Scientist: The target is a YkgJ family cysteine cluster protein from Burkholderiaceae, possibly one domain of it: MENAVGAIPVSIELRANASLESGKRNFAVLLQRSPWLKTLEKEALALTKENASPRSKYRKLVRLVDRVSDAISPSAACAKGCSHCCHRSVGVSAHEAELISEFTGKPIRKMERTAVPMTVAEDAPREPCPFLRNNACSIYEHRPVACRINFNISDDAFFCDPSTAPEGSRPPQMRLDALLMAYAMVFLKQPLADIRSFFSPLDSTT

The starting binder is a nanobody, numbered sequentially along its chain: DVQLVESGGGLVQPGGSLRLSCAASESILRRYAIAWYRQGPGEQRELVAVISTSGFALYADSVKGRFTISRDNAKNMVYLLMSNLRPEDTAVYYCNRLLHEPWGQGTQVTVSS

This is the structural model for those sequences.
Amino acid sequence: MENAVGAIPVSIELRANASLESGKRNFAVLLQRSPWLKTLEKEALALTKENASPRSKYRKLVRLVDRVSDAISPSAACAKGCSHCCHRSVGVSAHEAELISEFTGKPIRKMERTAVPMTVAEDAPREPCPFLRNNACSIYEHRPVACRINFNISDDAFFCDPSTAPEGSRPPQMRLDALLMAYAMVFLKQPLADIRSFFSPLDSTT
Amino acid sequence: DVQLVESGGGLVQPGGSLRLSCAASESILRRYAIAWYRQGPGEQRELVAVISTSGFALYADSVKGRFTISRDNAKNMVYLLMSNLRPEDTAVYYCNRLLHEPWGQGTQVTVSS
């Protein structure tokens, strides 16, 4: 008497569900520990309405982003030296590209100001970020906002890794809409493109 | 695969109205703010409106009071209701998650006097 039942491999779905559940738990803990985050929308909105240059607003935005990032870090899988997101799309404003160029001395690539919109698959692996060196960001203290607020709020980094994660999968991410919306309003009239559109591939040799 | 698809563009007279639609997956709408951008002939892409996952909306000054962004979670849609249209609103309109590069072909809006 045989019941020929195909083996069910350990489901990636179970791991994804556990990741989602830890993300919900970690978010709840975050809000208990840092209740001031509940007023983040008001602070971010006020920043966008200031009578100040985009450069001044950007500096204030980065300070707010870093304060938020410090609050999130204990509840996230992300840490300095993690490089998984460096193999995915990284949105950068022209202003941020200029700051990175000033810091690194790397020239900014010429871009068409009227370029045809690009289609980028969100979860597709990409060539390493031009500033990824030895599995670490060589511009960590000068990262664009996109890299400062991209947090896996779960306990598990598996879904961040483009070499092992299922195609199209994503970790539970901390939603920082207020900061993202403020960033977009500060850079309303500037080109926004992937970091690889602004900077040539890494030249770590020669 | 993650896609956002624009529709609802067309030719309209000045002062007219259109509603653009952005079809997105439930997971995208739950996780990300959604933005409408536009690009006129020979112009840079500009942000028009953005709506957070909680429904909070922001607008570029050029469209404030005339355009309304909204979301319908039951239909997995984000809308841009454009009222009192002007010739300068003529552009290809794109929806995308915020801080992500534009995706898809967009939808043409032409305001012709």

What is the site like?

Colleague: The target offers a largely hydrophobic helical surface, including L45, M181, A184 and M185, with acidic E41 and D177 alongside and loops around V120 and L188. The nanobody engages it through CDR2, CDR3 and framework residues. All structures and outcomes here come from modelling and remain unverified by experiment.

Scientist: Does Y32K/L98S/P102A give the nanobody better affinity than the starting design, our incumbent?

Colleague: No, far poorer predicted affinity, with no reliable pose. In the incumbent, CDR3's L98 rests against target L180, M181 and A184, whereas Y32 only grazes target D177 and P102 has no steady partner. A small, polar serine probably leaves that hydrophobic patch uncovered, though the mutations aren't separated.

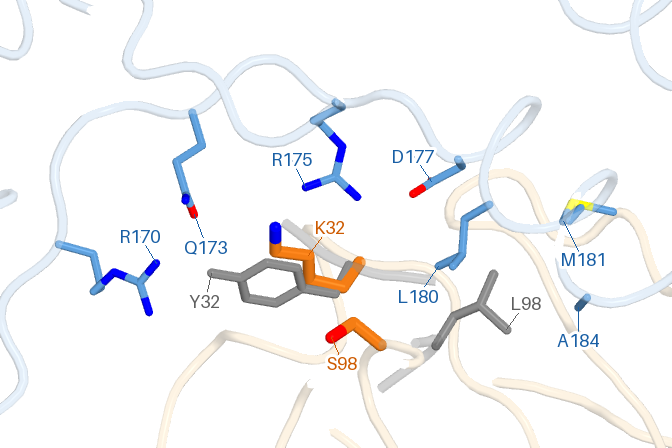
L98S and Y32K near target D177, L180, M181 and A184, with old side chains gray, new ones orange and target residues blue. Here and below, any dashes link polar atoms that lie close in one sampled model; the discussion ignores those that don't recur across predictions.

Scientist: Does S54R/E101F make a better or a worse binder?

Colleague: Neither; it is predicted to stay comparable. In CDR2, S54's hydrogen bond to target E41 becomes a salt bridge. In CDR3, E101 lies against target V120, while F101 meets S89, G91, A193 and D194. The pose shifts, bringing binder Y37 onto target L192 and taking L98 off M181. Gains and losses may cancel, and the incumbent stays.

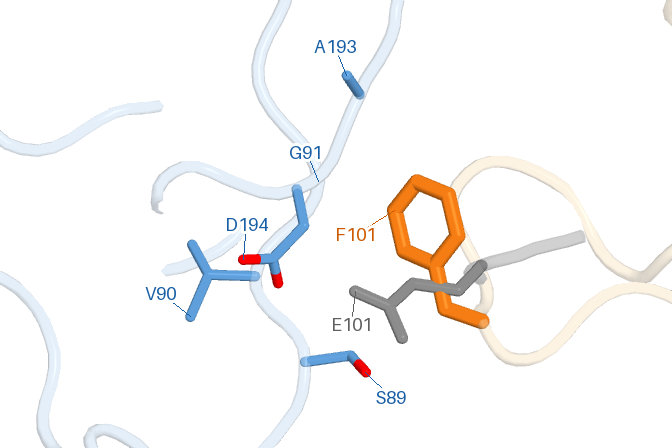
E101F near target S89, G91, A193 and D194, with the old binder laid onto the new pose.

Scientist: Does L58R/L98Y/E101D push affinity up or down?

Colleague: Far down, in the prediction, and no placement is trustworthy. CDR2's L58 normally covers target M181 and M185, an unlikely home for arginine's charge. Tyrosine may crowd L98's patch, and the shorter aspartate may miss target V120. Any of these could contribute.

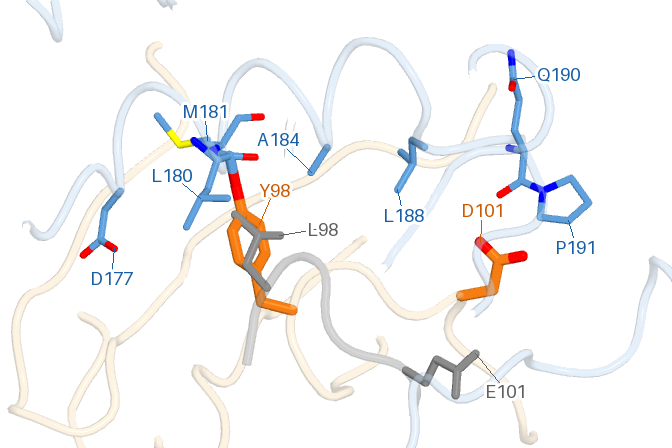
L98Y and E101D with target L180, M181, A184 and L188.

Scientist: Quick check on I28A/V50L/P102L: gain, loss, or wash?

Colleague: A predicted loss, with the pose uncertain. Of these positions, only CDR2's V50 has a steady contact, with target M181. Leucine may be too long for that spot, although the other mutations could alter the shapes of CDR1 and CDR3.

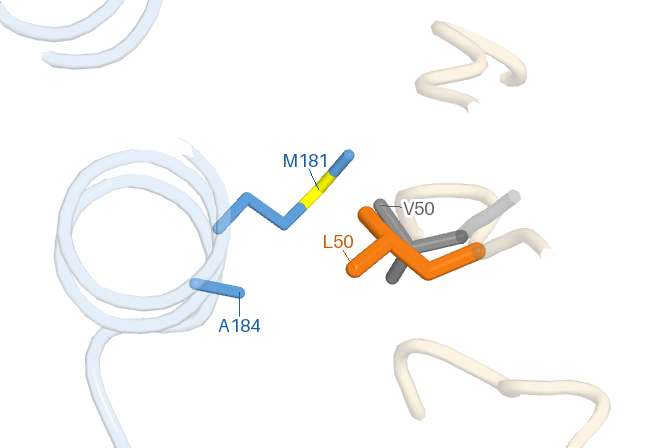
V50L beside target M181 and A184.

Scientist: Does R31N/S54F weaken or strengthen binding?

Colleague: It weakens predicted binding and leaves no dependable pose. CDR1's R31 only brushes target R175 and D177, but S54 hydrogen-bonds to target E41. Phenylalanine's side chain cannot make that bond, which is a plausible cause.

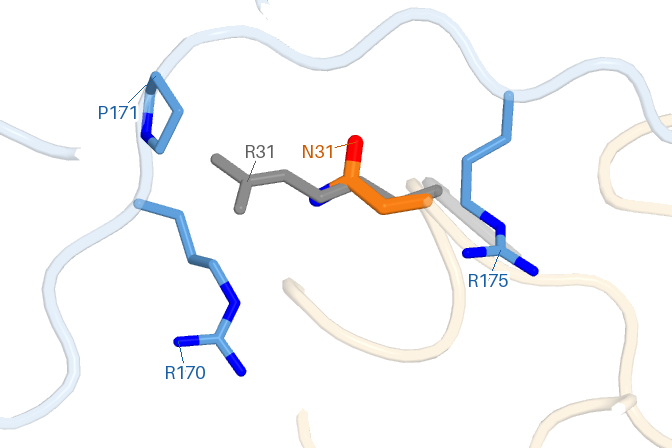
R31N near target R170, P171 and R175.

Scientist: Does T53R/H100R give better affinity than the incumbent?

Colleague: Yes, far better predicted affinity, and it becomes the incumbent. CDR2's T53 scarcely reaches target D177, whereas R53 makes both a salt bridge and a backbone hydrogen bond with it. In CDR3, H100's faint contact with target E122 gives way to an arginine with no steady partner. Pairing a long, positive side chain with D177 is the likelier explanation, though it isn't tested alone.

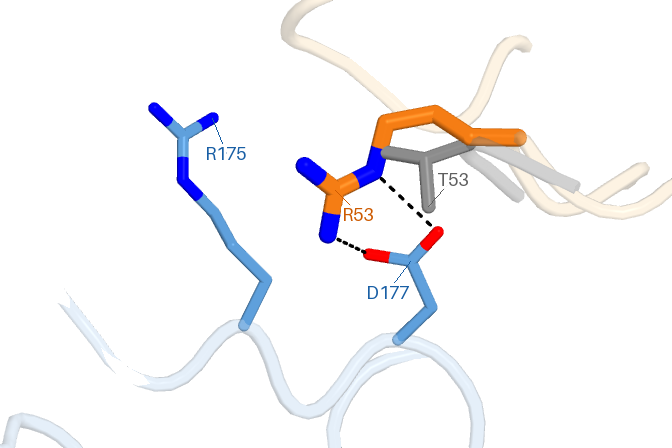
T53R beside target R175 and D177.

Scientist: Is the binder better or worse with S52Q/R97P?

Colleague: Far worse, as modelled, with no convincing pose. CDR2's small S52 sits against target D177 and M181, where glutamine may lack room. Proline also removes the salt bridge from CDR3's R97 to target E122. This design can't apportion the blame.

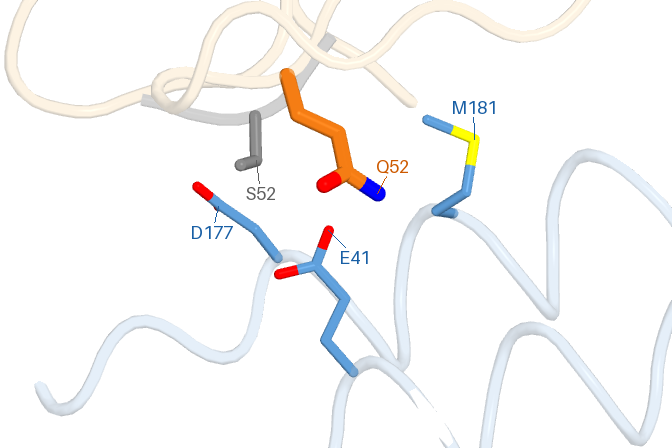
S52Q among target E41, D177 and M181.

Scientist: Which way does S54H/L58W move affinity?

Colleague: Sharply down, by prediction, and the binder finds no clear placement. Histidine may not reproduce S54's hydrogen bond to target E41. L58 now fits among target L45, M181 and M185, and although tryptophan is hydrophobic, its broad, rigid ring may not fit there.

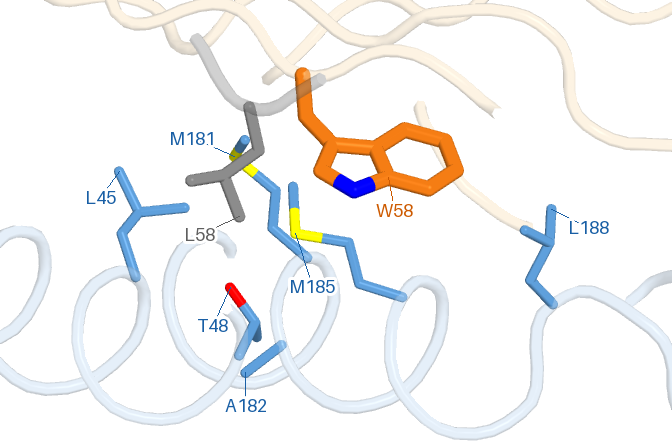
L58W with target L45, T48, M181 and M185.

Scientist: And R31K/F56T/L58K: gain, loss, or wash?

Colleague: A large predicted loss, without a credible pose. Lysine keeps the positive charge at 31, close to target R175. More telling, perhaps, CDR2's F56 covers target E41, L45 and M181, next to L58. Shrinking one and charging the other would strip much of the hydrophobic cover from those helices.

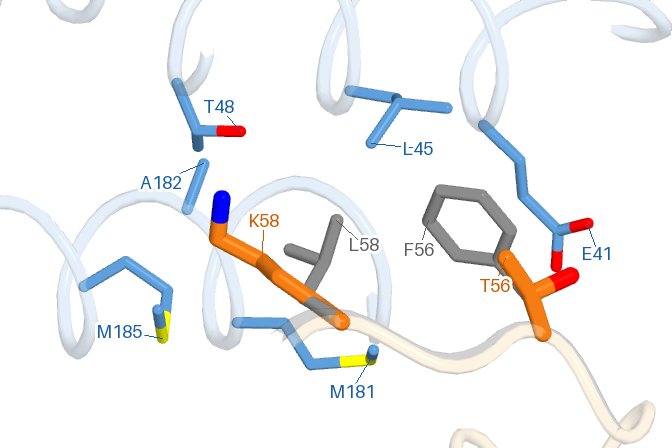
L58K and F56T near target E41, L45, M181 and M185, with the variant laid onto the earlier design's pose.

Scientist: Does A33P/L99Y weaken or strengthen binding?

Colleague: It strengthens predicted binding, making this the incumbent. CDR1's A33 hardly meets target D177, while proline nestles against D177 and M181 and may stiffen the loop. CDR3's L99 contacts target L180, Y183, A184 and L192, but tyrosine keeps only L192. Binder L98 also leaves target M181, and E101 loses a hydrogen bond to target T119. The new contacts point to proline, without proving it responsible.

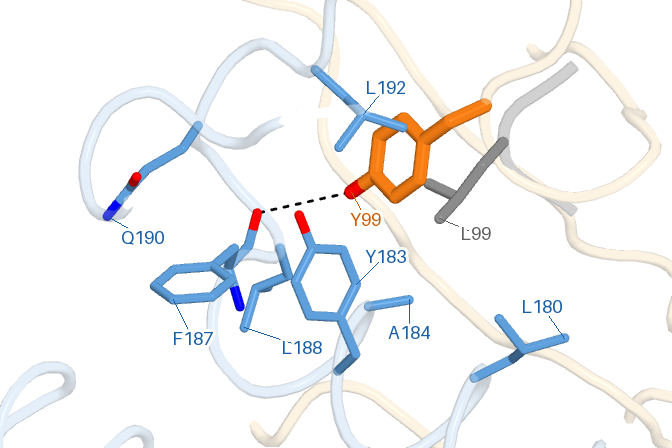
L99Y with target L180, Y183, A184 and L192.

Scientist: Does I51E/L58R improve on the incumbent's affinity?

Colleague: No, predicted affinity is far poorer, and the pose is unresolved. Arginine again replaces the leucine lying against target L45, M181 and M185. CDR2's I51 makes only glancing contact with M181, but this position usually faces the nanobody's core, where glutamate could disturb folding.

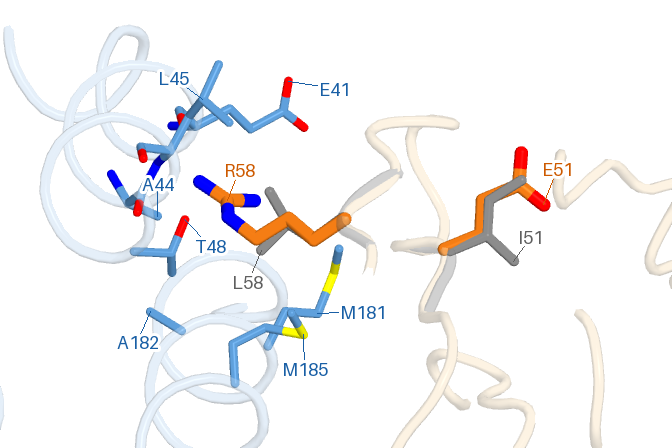
L58R and I51E near target L45, M181 and M185, with the variant laid onto the earlier design's pose.

Scientist: Would P33K/R53W make a better or a worse binder?

Colleague: A far worse one, the model predicts, with no settled pose. Tryptophan cannot replace R53's salt bridge to target D177. Lysine might in principle pair with that acid, but it is probably too long for P33's place against D177 and M181.

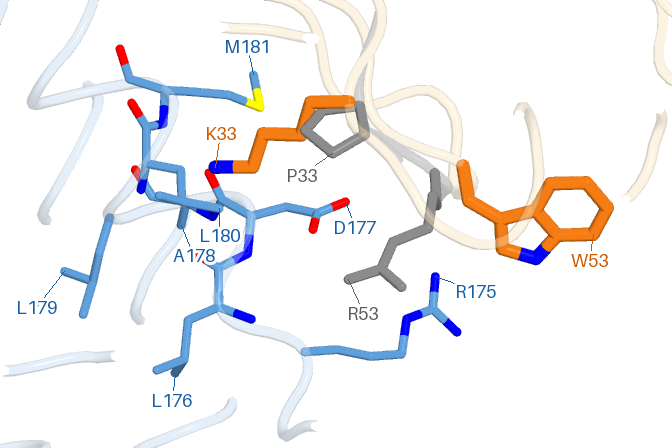
P33K and R53W near target R175, D177 and M181, with the variant laid onto the earlier design's pose.

Scientist: Does P33Y/I51V send affinity up or down?

Colleague: Far down, as computed. Tyrosine keeps P33's partners, target D177 and M181, and adds contact with A178, a hydrogen bond to E41 and a backbone hydrogen bond to D177. Valine drops I51's faint touch on target M181. The pose shifts: binder E46 loses its salt bridge to target K189 and L47 leaves M185, while binder D61, L98 and Y99 gain contacts. The ring may displace the nanobody, but the contacts alone don't explain so large a drop.

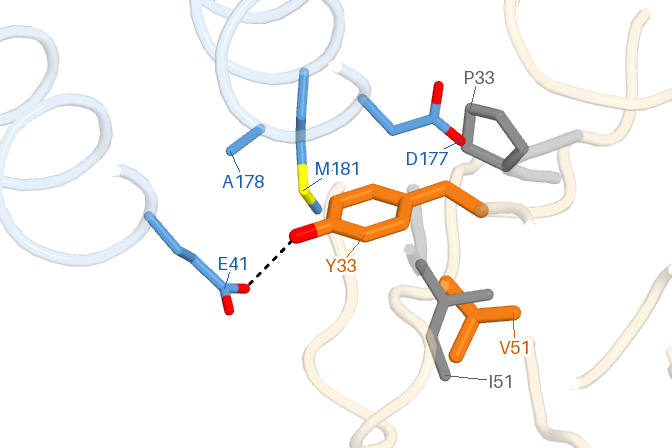
P33Y and I51V with target E41, D177, A178 and M181.

Scientist: Is R31K/P33H a gain, a loss, or a wash?

Colleague: A large predicted loss, with no reliable placement. R31 forms a salt bridge with target E2 in this incumbent, which lysine may not keep. Histidine is another bulky replacement for P33, and all three designs enlarging it fare badly, suggesting little room beside target D177 and M181.

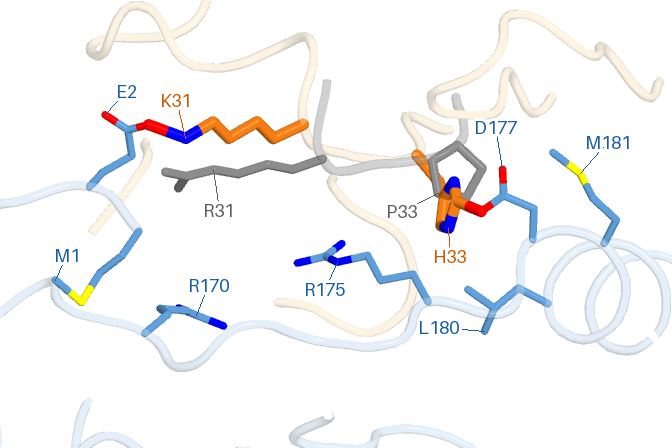
P33H and R31K with target E2, R175, D177 and M181.

Scientist: Is binding weaker or stronger with S54L/Y99L?

Colleague: Weaker, in the model. Restoring L99 recovers target L180, Y183 and A184 alongside L192, and binder L98 regains M181. But L54 loses serine's hydrogen bond to target E41 and finds no steady partner. Binder P33 also leaves M181, and E46 loses its salt bridge to target K189. The recovered hydrophobic contacts seem not to offset those losses.

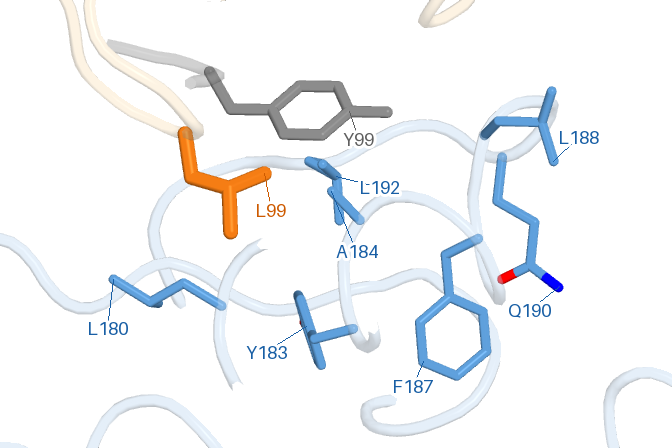
Y99L with target L180, Y183, A184 and L192.

Scientist: Does R31K/L58M/R97P give better affinity than the incumbent?

Colleague: Yes, better predicted affinity, so it takes over. M58 keeps leucine's partners, target L45, M181 and M185, and adds A44 and A182, probably because its flexible, unbranched chain follows the surface. R97 has no steady partner by now, while P97 meets target V120, as do binder V2 and Y32, the latter also hydrogen-bonding to its backbone. K31 gives up the bridge to target E2; binder E46 loses its bridge to K189, L47 leaves M185 and L98 leaves L180. No mutation earns sole credit, but R31K and R97P both appear in earlier losing designs, so context evidently matters.

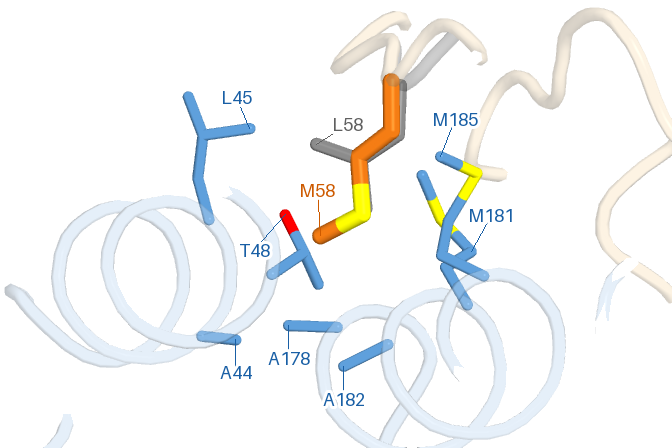
L58M among target A44, L45, M181, A182 and M185.

Scientist: Which design is best overall?

Colleague: That one, carrying R31K/A33P/T53R/L58M/R97P/L99Y/H100R. It is predicted to bind far better than the start, with a confidently modelled interface: DVQLVESGGGLVQPGGSLRLSCAASESILRKYPIAWYRQGPGEQRELVAVISRSGFAMYADSVKGRFTISRDNAKNMVYLLMSNLRPEDTAVYYCNPLYREPWGQGTQVTVSS

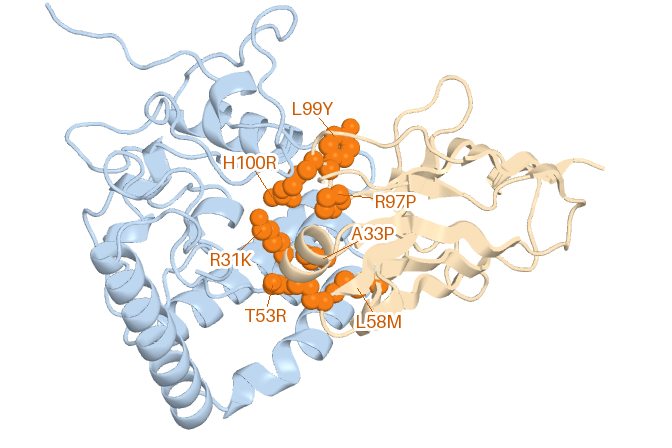
The whole final complex, with the target pale blue, the binder pale orange and side chains that differ from the start as orange spheres.

Scientist: So what does this target want from a binder?

Colleague: The predictions favor close-fitting, uncharged cover around target M181: compact P33, V50 and S52, aromatic F56 and flexible M58. At the acidic edge, they favor arginine at 53 for target D177, and a hydrogen-bond donor at 54 for E41, with serine retained and arginine apparently tolerated. Framework L47 and A60 cover target L188, and Y99 meets P191 and L192. The target loop from P117 to V120 is held by binder V2, I28, Y32, P97, R100 and E101, partly through backbone hydrogen bonds.

They disfavor positive charge or a large ring at 58, bulk at 33, hydrophobic side chains at 54, and replacing L98 with serine or tyrosine in the starting design. Since the mutations always come in combination, these preferences are inferences, best supported where several designs agree, as at 33 and 58.